Reading a helical binder against an LPS-assembly lipoprotein, one swap at a time

The residue that gives this site its character is E148, a glutamate on a helix of the target, which presents a negative charge among greasier neighbors. V144 and L145 sit on the same helix, with Q151 and L152 a little further along. E155 and D156 add more negative charge in the loop beyond. A second target helix contributes E52, M55 and L56, and leads into a loop with P59 and P62. A binder here has to satisfy charge and cover oily surface at the same time.

The target is an LPS-assembly lipoprotein from Hyphomonadaceae, possibly one domain of it. Proteins of this family help deliver lipopolysaccharide to the outer membrane of Gram-negative bacteria.

Target sequence: MKKFAGLILAASTLGLSACGFTPVYSTASNASEGSIQIAQIDGYSGHVLRRELLMLLRPGLPGVENGTLSVQYEEEVNDFAVLAAGQSARVNVTGSARYELTTSRGILRGTVESNVSSAPGDLAYDDITVRRDASARAAMEAAVLITEQLQLTSEDEGAYRPIRD

The binder is a 78-residue helical minibinder. Its helix 4 does much of the work: R53 and R57 form salt bridges with the target's E148, while F56, L60, Y63 and L67 cover nonpolar surface. Helices 2 and 3 add contacts around P59, Q151 and L152.

Starting binder sequence: DDDEIRRLEFLLRLPEKEDGRGSVNAEEFYPFFRKFRKLFRKIKDPEERKKFRKLFREFLRLYRKALEEEEEEEEREQ

In silico complex, binder last:
């Protein structure tokens, strides 16, 4: 009976009390839309990352009324075993994201790293489409990781760097 | 571990999704965001925190799917 048993019990309790439940922030925009603005992110993978972040951060972040998120995103593509006897077209993409959320509480910074491997098929060499798909998936995973960190830390006042102190 | 994670994913899908009104919309995920955060703060063991974060990422992926379904429905209604 560990902490996951407590999680399951809490989820059941939520289901029982969900009738009549109303989000606190539903008045302005479902309390979620428009509360987090996201700066443009360069490149194709950056565009994918930004779009995913807009979707995932639609419910907003706890304790954040208005926030501006900026992300620096880099990717590294490795064509493992492309020249090694027919393991060609195995693509590995590592996405590295460095984010900064600016709010009235201060600045919340973090980093995430995504890693996606593609099985680009039986062709001997990379297909541009296969590489592009792997890059998109790495960006989407980076968005999930960023959202996870923000959702778990945005209420923690100790995680913010003060603006005026 | 993996079995507990799959149990929680199954429990999160208990609400009926295919009644006459369509599937669960994205707003029904909102209460679970707060509950996941509250539970995470109670977890001190690093191994259990890793398992919880994996579960929360799966929850976020389900939420993303719900958002995509809402977007597709909005486009069809335009």
């Amino acid at each position: 009976m560990k902490k996951f048993a407590g999680l399951i019990l809490a989820a059941s309790t939520l289901g029982l009390s969900a009738c009549g439940f109303t989000p606190v922030y539903s008045t302005a925009s479902n309390a979620s839309e428009g509360s987090i603005q996201i700066a443009q992110i360069d490149g194709y993978s950056g565009h994918v990352l930004r779009r995913e972040l807009l979707m995932l951060l639609r419910p907003g972040l706890p304790g954040v009324e208005n926030g501006t998120l900026s992300v620096q995103y880099e990717e590294e593509v490795n064509d493992f075993a492309v020249l090694a006897a027919g393991q060609s077209a195995r693509v590995n993409v590592t996405g590295s994201a460095r984010y900064e959320l600016t709010t009235s509480r201060g600045i919340l910074r973090g980093t995430v790293e995504s890693n996606v491997s593609s099985a680009p098929g039986d062709l001997a060499y990379d297909d541009i489409t296969v590489r592009r798909d792997a890059s998109a998936r790495a960006a989407m995973e980076a968005a999930v990781l960023i959202t996870e960190q923000l959702q778990l830390t945005s209420e923690d006042e100790g995680a913010y760097r003060p603006i005026r102190d | 571990d993996d079995d507990e994670i799959r149990r929680l994913e199954f429990l999160l899908r208990l609400p009926e999704k295919e009644d006459g009104r369509g599937s669960v919309n994205a707003e029904e995920f909102y209460p679970f965001f707060r509950k996941f955060r509250k539970l995470f703060r109670k977890i001190k063991d690093p191994e259990e925190r890793k398992k919880f974060r994996k579960l929360f990422r799966e929850f976020l992926r389900l939420y993303r799917k719900a958002l995509e379904e809402e977007e597709e429905e909005e486009e069809r209604e335009q």

Nothing here was tested at the bench: the structures are computed, and so is every effect on binding. Each design below is compared with the template, meaning the best design so far.

The first design combines F56Y/L67E on helix 4. In the template, F56 rests against the target's E148, Q151 and L152, and L67 against M55. The pair is computed to be strongly unfavorable, and the model finds no dependable placement for the variant. One likely contributor is E67, which puts a charge where a nonpolar side chain met M55, but the two swaps were not separated. The template stays as it was.

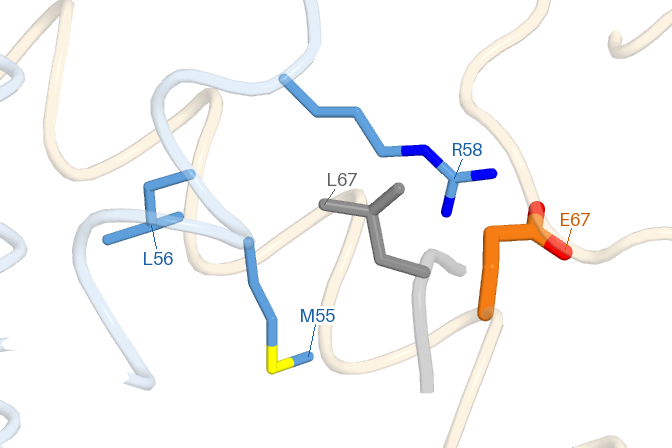
L67E on the binder, with the old side chain in gray, the new one in orange and the target's M55, L56 and R58 in blue. These views use one predicted model apiece and draw its polar contacts as dashes; some don't hold up in repeat predictions, and the text doesn't count them.

Next comes R57E, also on helix 4. R57 packs along the target's V144 and E148 and forms a salt bridge with E148. The swap is expected to reduce affinity by a large margin, again without a reliable pose. The inference is simple: a glutamate facing E148 sets negative against negative where there had been attraction. The starting binder remains the template.

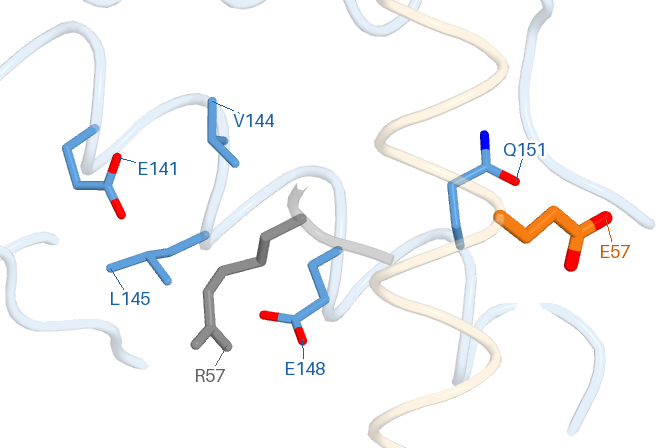
R57E on the binder, shown with the target's E141, V144, L145, E148 and Q151.

On helix 2, the third design makes the swap F33W. F33 touches the target's P59 and Q151. Tryptophan keeps the aromatic character, adds bulk and brings a polar N-H group. This one is computed to be plainly unfavorable. W33 gains a hydrogen bond to Q151 and still packs on it, but contact with P59 is gone and the binder shifts. Perhaps the larger ring does not fit in the same place, so that one new polar contact fails to repay the disturbance. The template is kept.

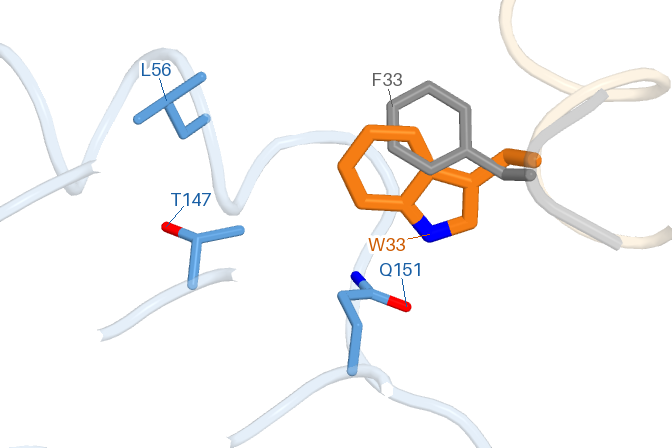
F33W on the binder, shown with the target's L56, T147 and Q151.

The fourth design returns to position 57 with R57A. Alanine brings no repulsion, but it also gives up the salt bridge to E148 and most of the side chain that lay against V144. Affinity is expected to fall sharply, and no trustworthy pose emerges. Taken with R57E, this suggests that avoiding a clash of charges is not enough, and that the positive charge itself is useful here. The template does not change.

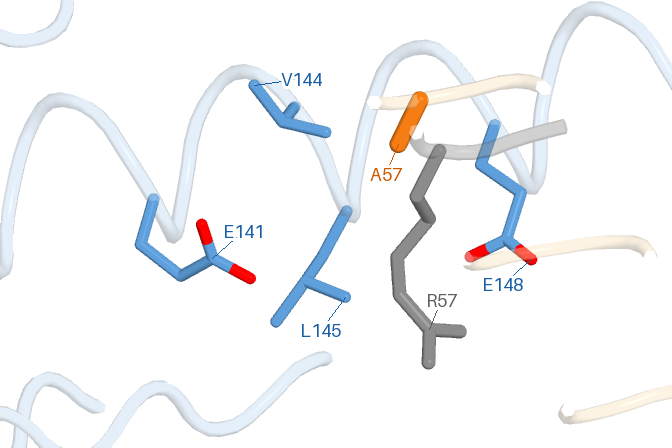
R57A on the binder, shown with the target's E141, V144, L145 and E148.

E27A, on helix 2, removes a negative charge from a residue with no steady contact to the target. It is computed to be clearly favorable. A27 makes no steady contact either. The binder shifts a little, and on helix 4 R57 now reaches the target's L145 while R64 reaches M140. Those gains accompany the improvement, but the contacts do not show how position 27 would cause them. E27A is carried forward, and the design containing it becomes the template.

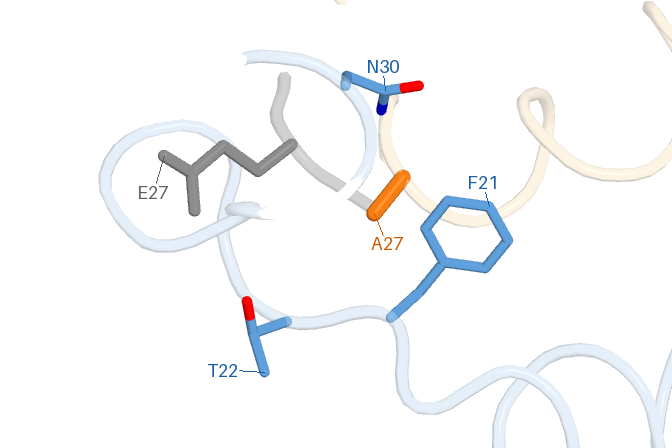
E27A on the binder, shown with the target's F21, T22 and N30.

The next design revisits two helix 4 positions with F56L/L67I. F56 still lies against E148, Q151 and L152, and L67 against M55. Both replacements are nonpolar. Together they are expected to enhance affinity, again by a clear margin. L56 keeps E148 and L152 but drops Q151, while I67 keeps M55 and adds R58. The binder also moves: R37 on helix 3 trades P62 and its hydrogen bond to Q151 for contacts with L152 and D156, and F33 lets go of Q151. A plausible reading is that both positions suit compact, nonpolar side chains, though the pair cannot show which swap matters more. Both are carried forward in the new template.

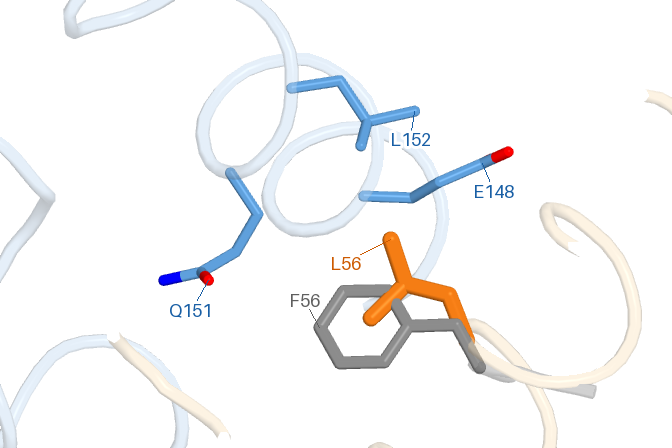
F56L on the binder, shown with the target's E148, Q151 and L152.

E28Q exchanges a charged side chain for a neutral one of similar size on helix 2. E28 has no steady contact with the target, and neither does Q28. The design is predicted to bind about as well as the template, despite a shift in pose. With nothing nearby for the charge to act on, that is easy to accept. The swap is not carried forward.

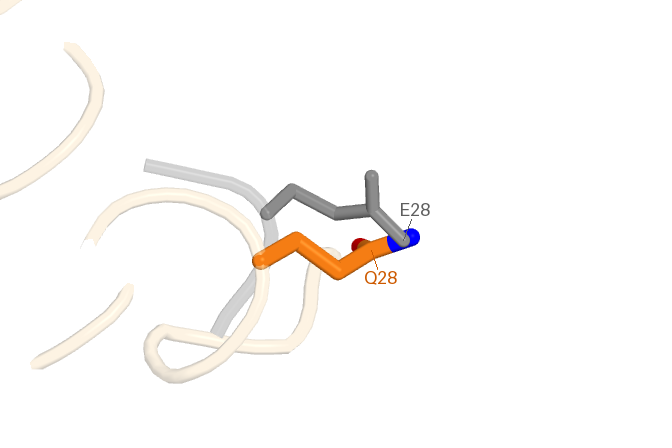
E28Q on the binder, with no target residue close enough to be drawn.

The following design joins F52A/Y63F on helix 4. F52 only grazes the target's L152, while Y63 packs on L56 and P59. The pair is computed to be plainly unfavorable. F63 keeps both of its contacts, whereas A52 has none. Elsewhere, R37 returns to P62 and Q151 but loses L152 and D156, and I67 loses R58. Shrinking a large aromatic side chain at 52 may be part of the cause, but the pair alone cannot settle it. The template stands.

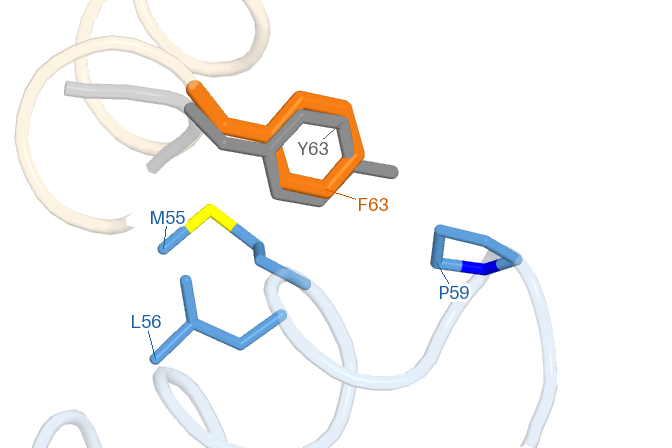
Y63F on the binder, shown with the target's M55, L56 and P59.

E4A/F40Y touches two separate places. E4, on helix 1, has no steady contact with the target, and F40, on helix 3, packs on L152. Predicted affinity is essentially unchanged. A4 remains without contact, and Y40 still packs on L152, so the added hydroxyl seems to be tolerated beside that leucine. Neither swap is kept.

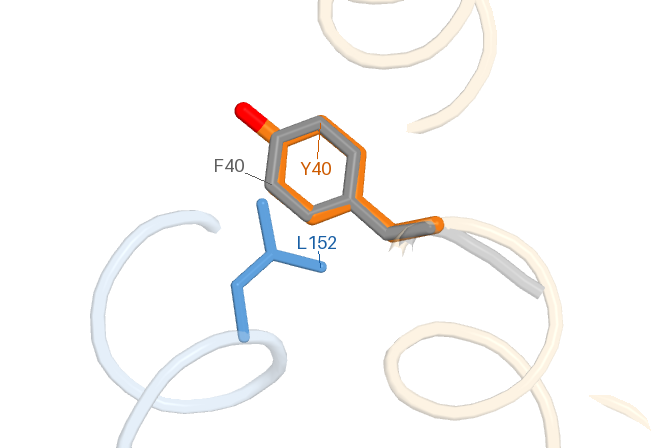
F40Y on the binder, shown with the target's L152.

F52A is then tried alone, which helps to interpret the earlier pair. Again the starting point is a phenylalanine that only brushes L152. By itself the swap is expected to reduce affinity clearly, so the loss does not need Y63F to explain it. R37 once more leaves L152 and D156, and the salt bridge between the binder's E71 and the target's R58 disappears, even as F33 regains Q151 and F36 meets L152. F52 may matter mostly through its bulk within the binder, since it touches so little of the target. The template is unchanged.

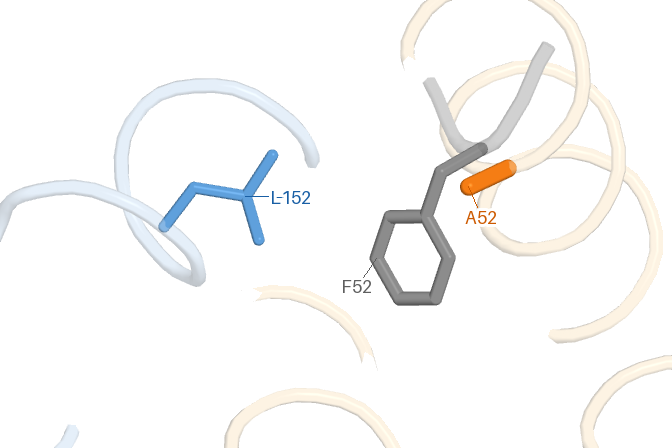
F52A on the binder, shown with the target's L152.

E28Q/Y63F pairs the helix 2 swap with the loss of tyrosine's hydroxyl at 63, where the ring lies over L56 and P59. The design is computed to be heavily unfavorable, with no dependable pose. Since E28Q alone changed little, suspicion falls on Y63F or on the combination. The hydroxyl may be worth keeping, though the contacts do not show why. The template remains in place.

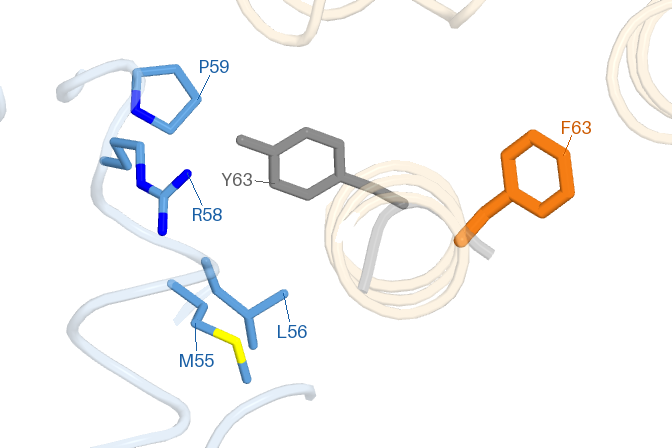
Y63F on the binder, shown with the target's M55, L56, R58 and P59.

E28Q/E48L keeps the same helix 2 swap and puts a leucine at the position of E48 on helix 4. Neither original residue has a steady contact with the target in the template. A large loss of affinity is expected. The new side chains touch nothing steadily, while R37 drops L152 and D156 and E71 loses R58. Because E28Q was neutral alone, E48L is the likelier source. It replaces a charge with a greasy side chain that finds no partner on the target. Nothing is carried forward.

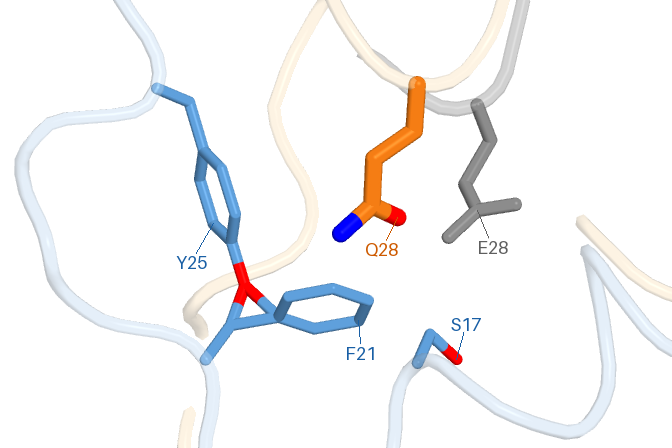
E28Q on the binder, shown with the target's S17, F21 and Y25.

Y63I, on its own, replaces the tyrosine above L56 and P59 with a branched nonpolar residue. It is computed to be strongly unfavorable, and no reliable pose is found. Isoleucine is greasy enough for these neighbors, so greasiness alone does not appear to be sufficient; the missing aromatic ring, the missing hydroxyl or both could be to blame. Y63 stays in the template.

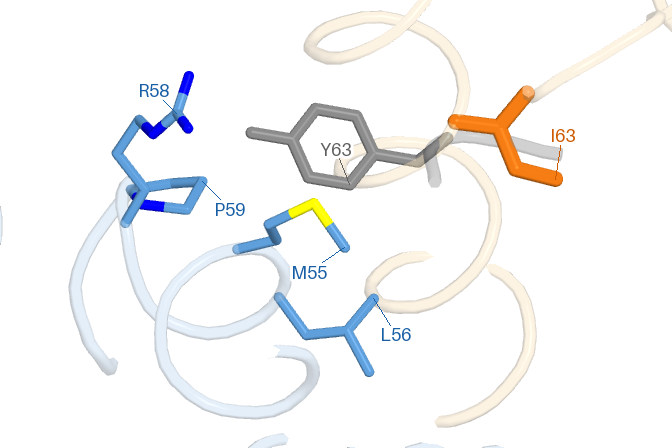
Y63I on the binder, shown with the target's M55, L56, R58 and P59.

E58N removes a negative charge from helix 4 at a residue that makes no steady contact with the target. Affinity is predicted to hold roughly level. N58 also touches nothing, and the one change noted is that the binder's R64 comes near the target's R51, a pairing of like charges. Any cost from that seems small. The template keeps E58.

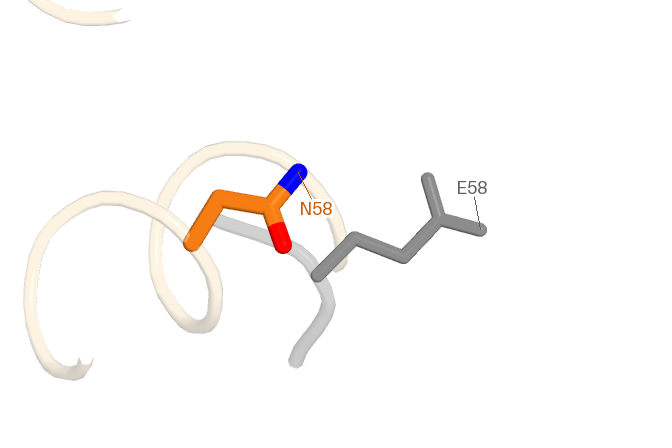
E58N on the binder, with no target residue close enough to be drawn.

F36A, on helix 3, trims a phenylalanine that makes only marginal contact with Q151 and L152. The swap is expected to reduce affinity greatly. That happens even though R37 regains P62 and a hydrogen bond to Q151, and R41 forms a salt bridge with E155; R37 does lose D156. The target contacts do not account for so large a drop. As with F52, the lost bulk may matter more inside the binder than against the target. The template is retained.

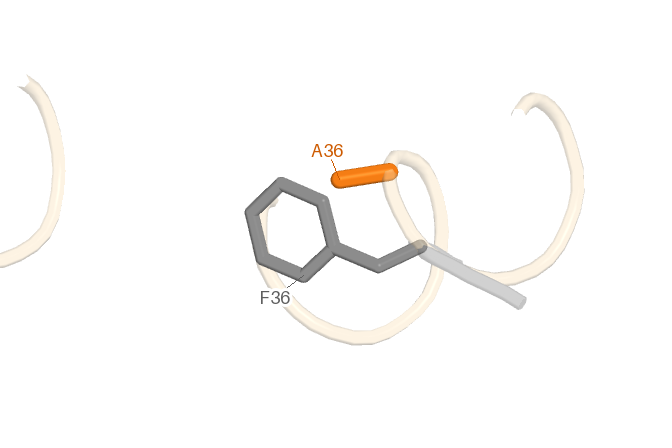
F36A on the binder, with no target residue close enough to be drawn.

N25Q/L60I combines a loop residue that has no steady target contact with L60 on helix 4, which packs on L56, V144, T147 and E148. The pair is computed to be very unfavorable, and the pose is not dependable. L60 holds the more central place, and the different branching of isoleucine may fit it poorly, but N25Q cannot be ruled out. Neither swap is adopted.

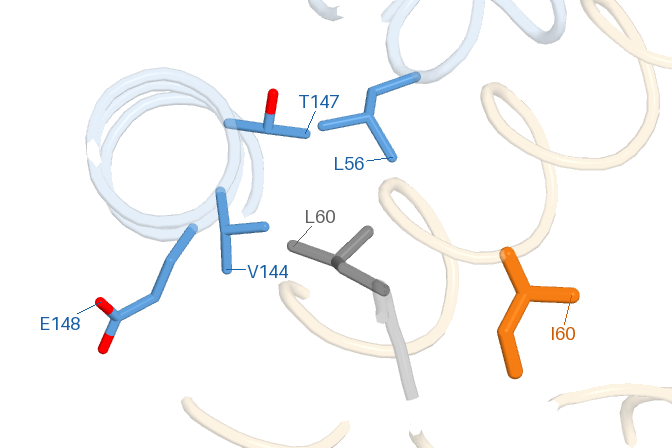
L60I on the binder, shown with the target's L56, V144, T147 and E148.

R53H/E70A changes two more helix 4 residues. R53 packs on E148 and forms a salt bridge with it, while E70 has no steady contact in the template. Affinity is expected to drop by a wide margin, with no trustworthy pose. Histidine is shorter than arginine and often uncharged at neutral pH, so a weakened attraction to E148 is a reasonable guess, although E70A came along too. The template survives unchanged.

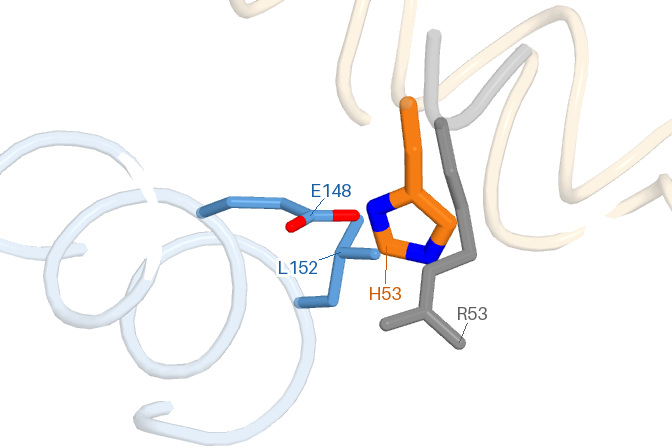
R53H on the binder, shown with the target's E148 and L152.

The overall best is therefore the starting binder with E27A/F56L/L67I, and it is predicted to bind far better than the start.

Final binder sequence: DDDEIRRLEFLLRLPEKEDGRGSVNAAEFYPFFRKFRKLFRKIKDPEERKKFRKLLREFLRLYRKAIEEEEEEEEREQ

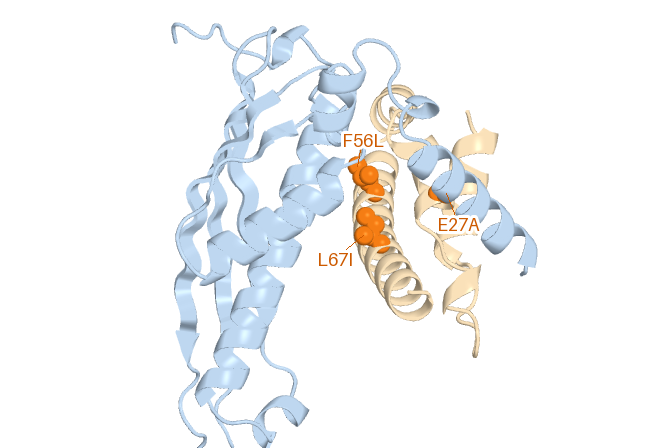
The whole final complex, with the target in pale blue, the binder in pale orange and the side chains that differ from the start as orange spheres.

What does this target want from a binder? Above all, the predictions favor positive charge facing E148. Arginine at 57 is the best supported case, since both alanine and glutamate there are costly. R53 makes the same kind of salt bridge, but its only test included a second swap. Around those arginines, the predictions favor nonpolar side chains: leucine at 56 against E148 and L152, leucine at 60 against V144 and its neighbors, and isoleucine at 67 against M55 and R58. The evidence for these three comes from paired swaps, so it is suggestive rather than clean.

Near P59, keep aromatic residues: tyrosine at 63, where isoleucine fails alone and phenylalanine appears only in losing pairs, and phenylalanine at 33, where tryptophan does worse. Position 40 is more forgiving, apparently accepting phenylalanine or tyrosine against L152. Keep the bulk of F36 and F52 as well, however little they touch the target.

The predictions speak against negative charge opposite E148, and they cast doubt on a charge beside M55 and on a greasy residue at 48. Away from the interface, E28Q and E58N change little, yet E27A helps for reasons the contacts leave open. A position that touches nothing can still matter.